Q: What is the target, and where does the binder sit?

A: It is a DUF4189 domain-containing protein from Stenotrophomonas. The binder, a nanobody, is modelled against its strands and the neighbouring helices and loops. All structures and changes in binding here are computed, not measured.

Q: The target sequence is: MPTGKWETRWGALAQDADHQVGQNLAIGVAEVKKSKREARSLALSECQRMGGQKCKVILEYHNQCAALAGPVIGSVPLADVTTVAYRSPNEEDAKAESVRRCESEGKGRSCTVIYSACSMSEFKPFR

The starting nanobody is: DVQLQASGGGSVQAGGSLRLSCVASQNILNFPNIGWYRQVPGSQRERVALIMLNQDSYAGSVEGRFTISRDNAKNSIYLQMNNLKPEDSAVYYCRAFNDTAYWGQGTQVTVSS

Here is the predicted structure of the unmutated complex.
Amino acid sequence: MPTGKWETRWGALAQDADHQVGQNLAIGVAEVKKSKREARSLALSECQRMGGQKCKVILEYHNQCAALAGPVIGSVPLADVTTVAYRSPNEEDAKAESVRRCESEGKGRSCTVIYSACSMSEFKPFR
Amino acid sequence: DVQLQASGGGSVQAGGSLRLSCVASQNILNFPNIGWYRQVPGSQRERVALIMLNQDSYAGSVEGRFTISRDNAKNSIYLQMNNLKPEDSAVYYCRAFNDTAYWGQGTQVTVSS
Repeated sequence: MPTGKWETRWGALAQDADHQVGQNLAIGVAEVKKSKREARSLALSECQRMGGQKCKVILEYHNQCAALAGPVIGSVPLADVTTVAYRSPNEEDAKAESVRRCESEGKGRSCTVIYSACSMSEFKPFR
Repeated sequence: DVQLQASGGGSVQAGGSLRLSCVASQNILNFPNIGWYRQVPGSQRERVALIMLNQDSYAGSVEGRFTISRDNAKNSIYLQMNNLKPEDSAVYYCRAFNDTAYWGQGTQVTVSS
């Protein structure tokens, strides 16, 4: 009978801390990486490639899911306003909470989920 | 509800190219996140390429080799895959996301050494 081990998988989200209104918000993501360092590095690198001036990791997670929510006007997501992230073992909970937090940042603010992903552990058989 | 149909998979030698297509049953212009994931047996689906807030985002393992694009008039998204490697072999799924995730049925890509 083959046996194995559960291996941790990491994700991370980064965004530009110096973003200004009128400029597209630079965001970087990483999913299903074998280490926290790799996930953080890839998220930061993607954020920098998108033009981020001062990219920072805003969320890192392992064996869980993450969601990122941002404001909308009508049905159109705003690309130049900062986003809110949340992590949870359940992807639907991460989505719901990220929206709830995003909407709580302003009276009458409406938000939508921009991104969600899971980086769950993986079973790797010995053989 | 949005229906997605992926196509364009197949078998190719290492170093070759394939172009995947995904057609949506309705307009996805304002969806904040659309793109491609892939999955090999025993692993979870992983991001390949996304158009997120109208910006292209790529997994590090495919950056510089794959290009995502879309044609809003045809409600379609594409993945141009160049310089394919055996580790790119997977089922590729398109996804459109607007509060709800809509997935295509997947298309197999097989890259032989």

How are residues numbered?

A: Sequentially along each chain, not by an antibody scheme. Mutations are always in the binder, and each round is compared with the parent sequence, the best design so far.

Q: What happens to affinity when L53→G and R95→I are introduced?

A: Predicted affinity falls sharply. In the parent sequence, L53 in CDR2 rests against target A79 and I114, while R95 in CDR3 hydrogen-bonds to target S116. The variant cannot be placed reliably. Losing either the greasy side chain or the hydrogen-bond donor could be responsible.

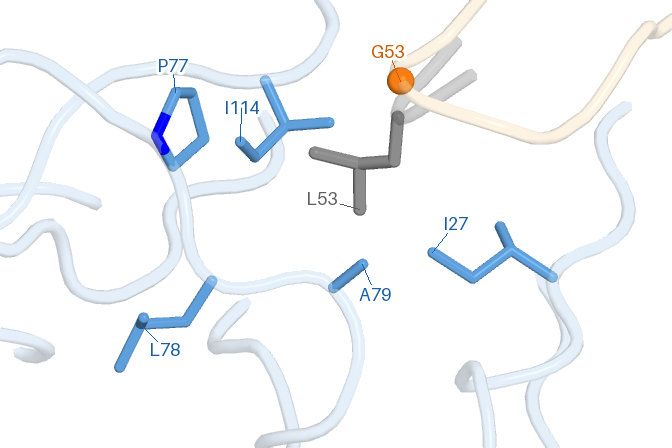
L53→G laid onto the earlier pose near target A79 and I114, with the old side chain gray, the new one orange and target residues blue. Throughout, dashed lines are the polar contacts of just the one model drawn; only those that persist from model to model count as bonds in the text.

Q: Does the variant with L50→M and S57→K lose or gain affinity?

A: It gains predicted affinity and becomes the parent sequence. In CDR2, methionine keeps leucine's contact with target Y115. Lysine trades serine's hydrogen bond to target E46 for one to the target I27 backbone, while lying against E46. Framework R47 loses contact with target V29. Neither mutation can be credited alone.

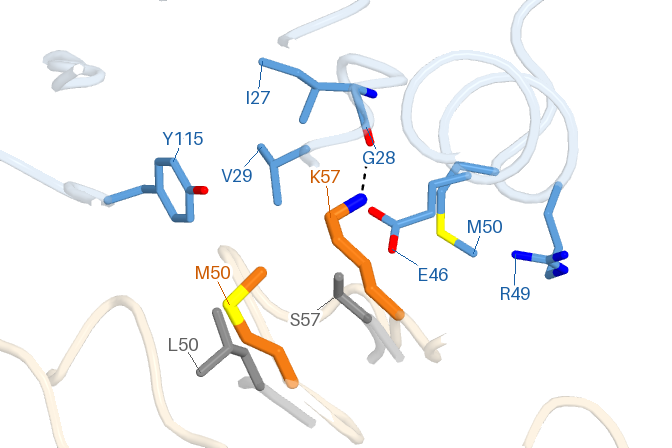
L50→M and S57→K with target I27, E46 and Y115.

Q: What's the verdict on N30→L with P32→R?

A: Unfavourable, with weaker predicted binding. In CDR1, N30 hydrogen-bonds to target S75, whereas leucine finds no lasting partner. Arginine keeps proline's contacts with target P77 and I114 and bonds to T112, but binder R47 loses its salt bridge to target E31. The lost polar contacts may outweigh the new one.

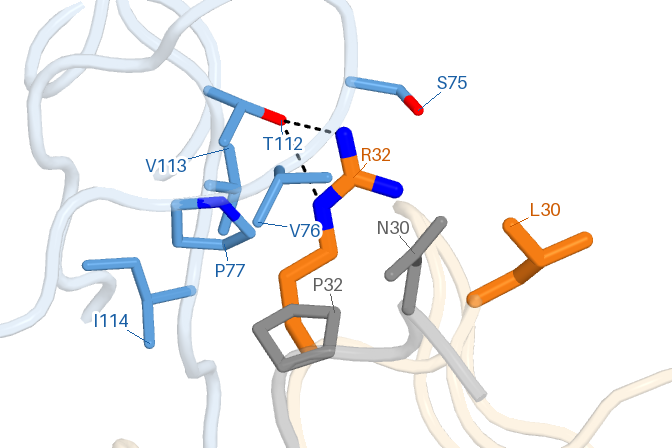
N30→L and P32→R with target S75, P77, T112 and I114.

Q: How does affinity respond to M52→W and D56→M?

A: It drops steeply in the prediction. In CDR2, tryptophan keeps methionine's contacts with target I27, L68 and Y115 and adds V29 and I114. Position 56 goes from grazing target M50 to having no stable contact. Binder Q55 loses its hydrogen bond to target L25, so the bulky ring may disturb its neighbours despite touching more.

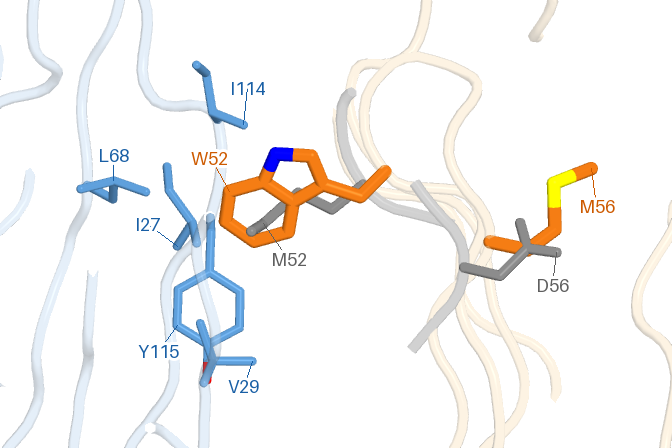
M52→W and D56→M with target I27, V29, L68, I114 and Y115.

Q: Is affinity gained or lost with M50→Q and Q55→K?

A: A large loss is predicted. Binder M50 sits against target Y115, which the more polar glutamine only skims. Lysine at 55 touches target N24 and M50 but lacks glutamine's bond to the target L25 backbone. Both CDR2 replacements may fit their surroundings less well.

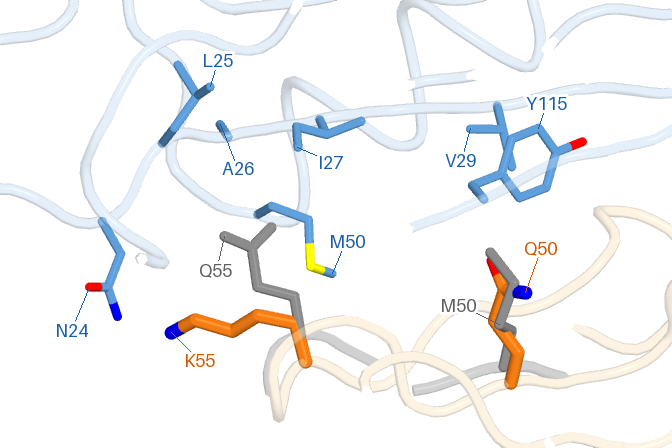
M50→Q and Q55→K with target N24, L25, M50 and Y115.

Q: How do L53→V and D99→L fare?

A: Unfavourably, as modelled binding weakens. Valine keeps leucine's contacts with target A79 and I114 and adds P77. In CDR3, position 99 retains its backbone hydrogen bond to target K95 and now touches V113. These contacts do not explain the decline.

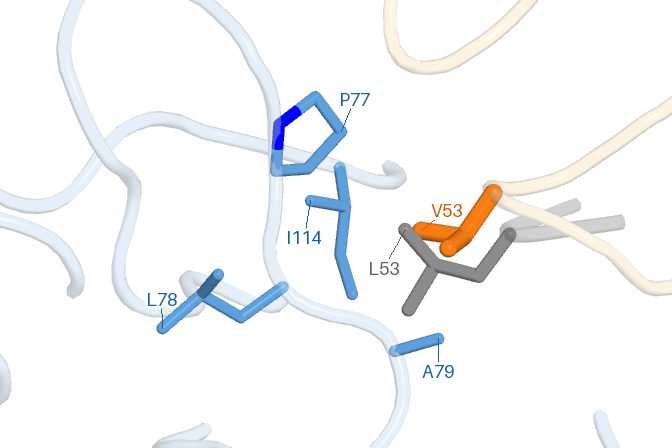
L53→V with target P77, A79 and I114.

Q: What do F97→W and N98→Y do to affinity?

A: Predicted affinity falls. In CDR3, F97 lies along target K95 and V113 through S116. Tryptophan keeps only K95 and V113, bonding to the latter's backbone. Position 98, previously just brushing target T112, bonds to it through the backbone and touches S75, while binder D99 loses its bond to target K95. Larger rings may shift the loop.

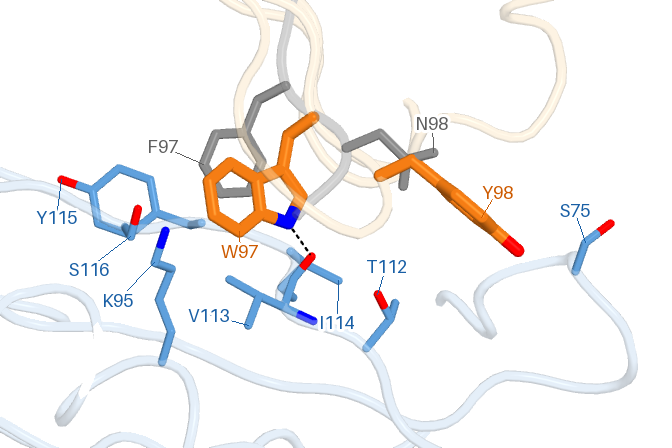
F97→W and N98→Y with target S75, K95 and T112 through S116.

Q: Does pairing M50→F with L53→V raise or lower affinity?

A: It lowers computed affinity. Phenylalanine reaches target V29 as well as Y115, and valine again adds target P77. However, framework S43, Q44 and R47 lose interactions with target K124, V32 and E46, respectively. The local gains may come at the framework's expense.

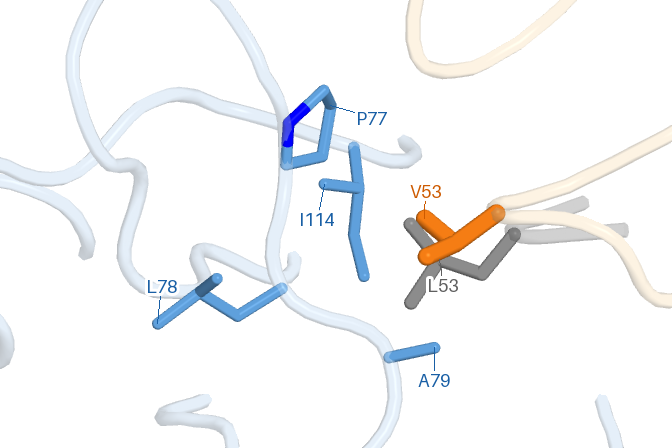
L53→V with target P77, L78, A79 and I114.

Q: What's the verdict on K57→S and D99→N?

A: Favourable: predicted binding improves, and this becomes the parent sequence. The restored serine gives up lysine's bond to target I27, hydrogen-bonds to target E46 and touches target M50. Asparagine keeps the backbone bond to target K95 while removing a negative charge. Binder R47 leaves target E31, and both it and binder M50 meet target V29. The design now carries just L50→M and D99→N.

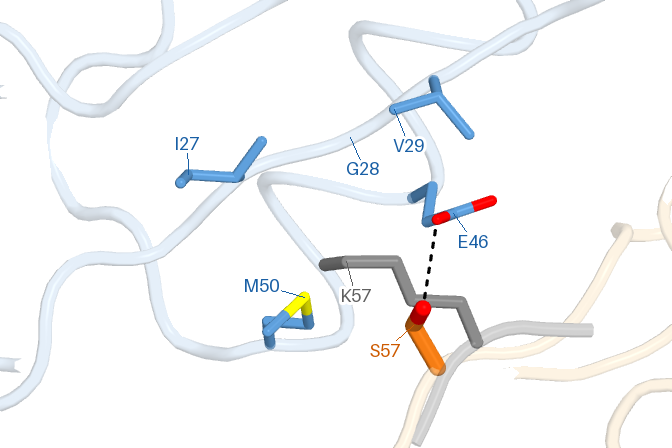
K57→S with target I27, E46 and M50.

Q: What happens to affinity with R95→M and F97→Y?

A: It is predicted to plunge. Methionine cannot replace arginine's hydrogen bond to the target S116 backbone, and tyrosine adds a hydroxyl to a ring lying along target V113 through S116. Either CDR3 change could hurt, but there is no trustworthy model of the new contacts.

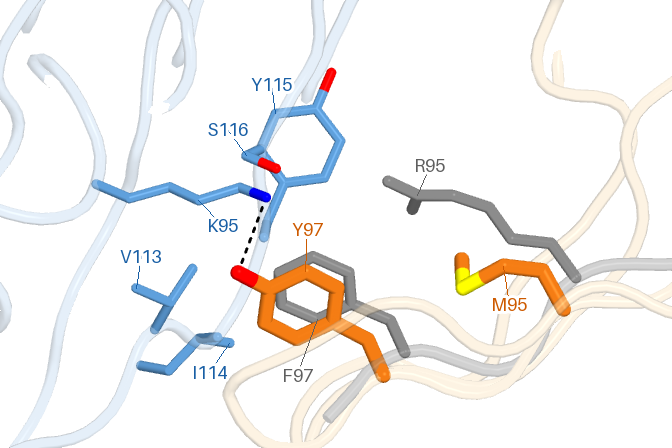
R95→M and F97→Y with target K95 and V113 through S116.

Q: Does the variant with P32→L and N99→F gain or lose affinity?

A: It loses heavily in the prediction, and its placement is uncertain. In the parent sequence, P32 touches target I114 and the N99 backbone bonds to target K95. Removing proline may loosen CDR1, or phenylalanine may crowd CDR3.

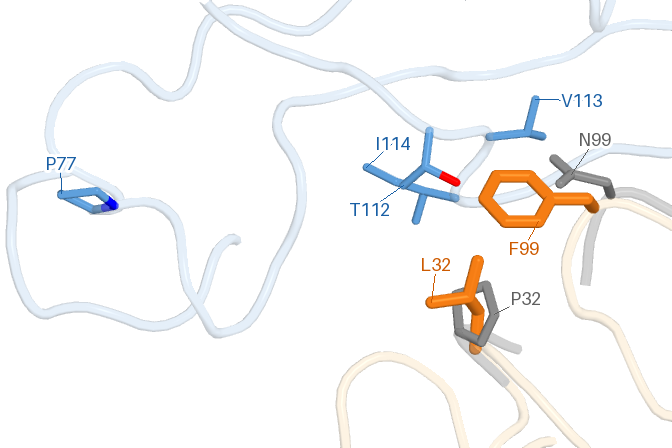
P32→L and N99→F with target P77, T112, V113 and I114.

Q: How does the round with N33→Q and T100→P turn out?

A: Very unfavourably for predicted binding, with no dependable pose. N33 in CDR1 hydrogen-bonds to the target I114 backbone, while T100 in CDR3 only grazes target K95. Glutamine may be too long for that bond, and proline could distort its loop.

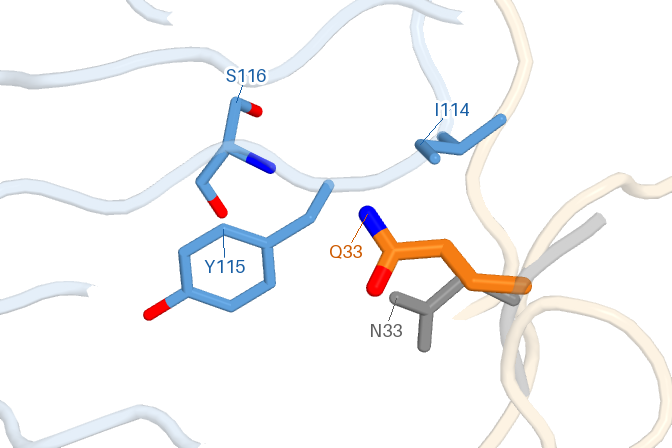
N33→Q with target I114, Y115 and S116.

Q: Where does affinity go with N33→K and S57→N?

A: Far down, by prediction. These mutations replace the side chains that hydrogen-bond to the target I114 backbone and to target E46. Longer ones may miss that geometry, though the complex is too uncertain to show it.

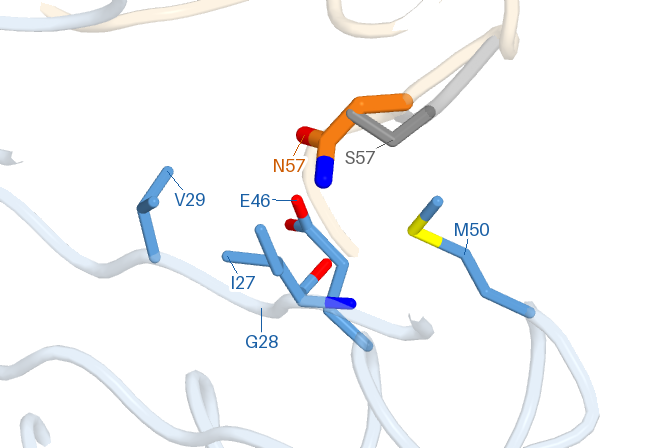
S57→N laid onto the earlier pose near target I27, E46 and M50.

Q: Do P32→I and Q55→I add affinity or cost it?

A: They cost a great deal of predicted affinity. Position 32 still touches target I114. Position 55 still meets target N24 and M50, but its side chain can no longer hydrogen-bond to target L25. Binder L53 also leaves target P77 and A79, suggesting that the loops sit differently.

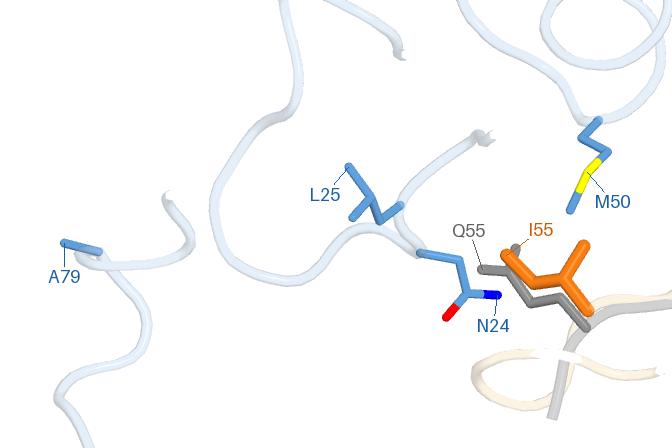
Q55→I with target N24, L25 and M50.

Q: What's the verdict on N33→S with N99→V?

A: Unfavourable, with much weaker modelled binding. Serine keeps the bond to the target I114 backbone, and valine keeps the backbone bond to target K95. Binder M50 loses target V29, but that hardly explains so large a fall.

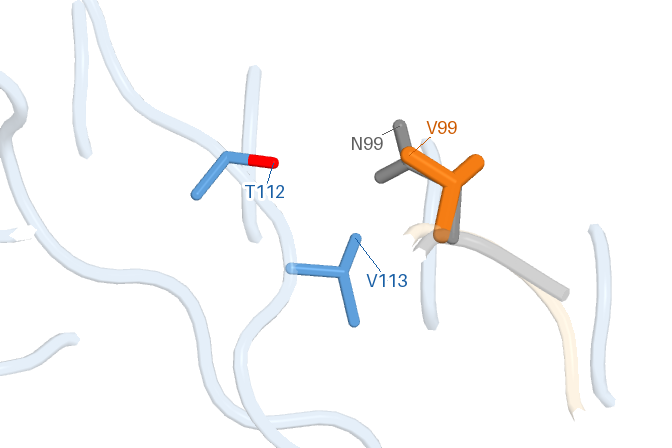
N99→V with target T112 and V113.

Q: What happens to affinity when N33→T and R95→S are introduced?

A: Computed affinity falls greatly, and no convincing complex emerges. Binder N33 and R95 hold the backbone of one target strand, at I114 and S116. The small hydroxyl side chains may fail to reproduce that paired grip.

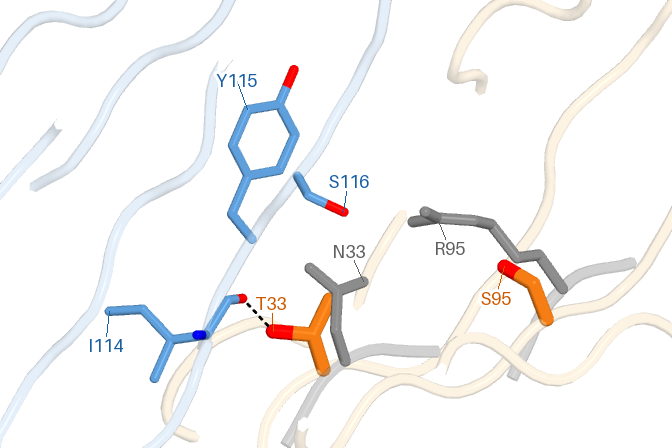
N33→T and R95→S with target I114, Y115 and S116.

Q: Is there a gain or a loss with N33→M and M50→K?

A: A large loss of predicted affinity, with the pose left unresolved. Methionine removes the amide that bonds to target I114, while lysine puts a charge where binder M50 meets target V29 and Y115. Both are plausible chemical mismatches.

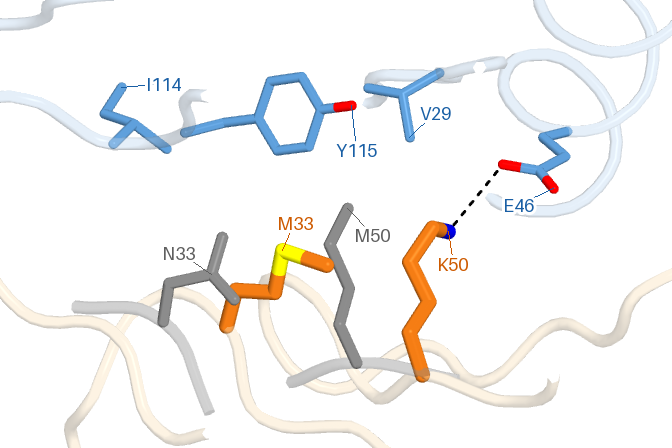
N33→M and M50→K with target V29, I114 and Y115.

Q: How do D56→P and F97→L fare?

A: Favourably: predicted binding improves, and both join the parent sequence. Proline, like aspartate, only brushes target M50, so any benefit may come from shaping CDR2. Leucine keeps target V113, Y115 and S116 but releases K95 and I114. In CDR1, L29 gains a backbone bond to target S75, and P32 reaches target V72 and G74. Binder M52, L53 and Q55 lose their links to target Y115, A79 and L25, respectively. The nanobody seems to settle differently, through either mutation or both.

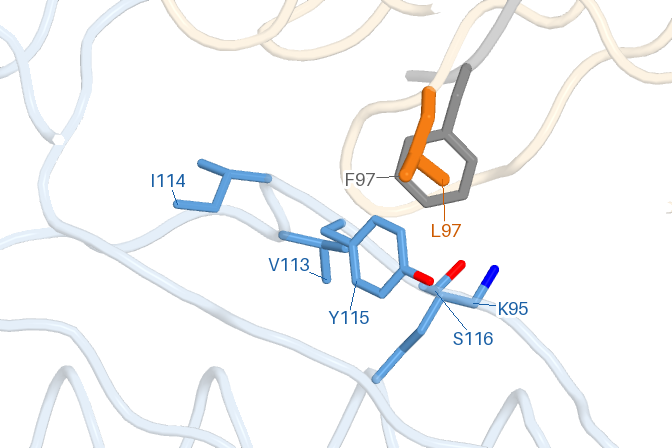
F97→L with target K95 and V113 through S116.

Q: Which design is best overall?

A: That one, carrying L50→M, D56→P, F97→L and D99→N. Its predicted binding is far better than the starting design's, and its interface is modelled with confidence.

Its sequence is: DVQLQASGGGSVQAGGSLRLSCVASQNILNFPNIGWYRQVPGSQRERVAMIMLNQPSYAGSVEGRFTISRDNAKNSIYLQMNNLKPEDSAVYYCRALNNTAYWGQGTQVTVSS

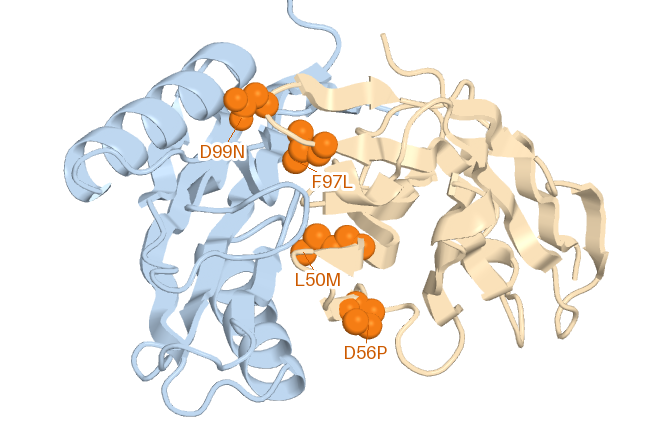
The whole final complex, with the target pale blue, the binder pale orange and side chains that differ from the start as orange spheres.

Q: What does this target want from a binder?

A: The predictions favour hydrogen bonds from binder N33 and R95 to the target backbone at I114 and S116. Every variant replacing either does far worse, although mutations come in pairs, so individual roles remain inferences.

Around those bonds, they favour moderately sized nonpolar side chains. Binder P32, M52 and L53 gather around target I114, binder M50 covers target V29 and Y115, and binder L97 lies along target V113, Y115 and S116.

Further out, the favoured design is polar. Binder Q55, S57 and N99 hydrogen-bond to target N24, E46 and V113, respectively. Framework Q44 bonds to target M120 and E122, while framework R47 and E63 form salt bridges with target E46 and R49. Proline is accommodated at binder position 56.

The predictions disfavour variants with larger aromatics at binder positions 50, 52 or 97, polar or charged residues at 50, shorter side chains at 53, hydrophobic ones at 99, or replacements for P32 or Q55. Extra contact at one position is a poor guide to predicted affinity, so each mutation is best judged across the whole interface.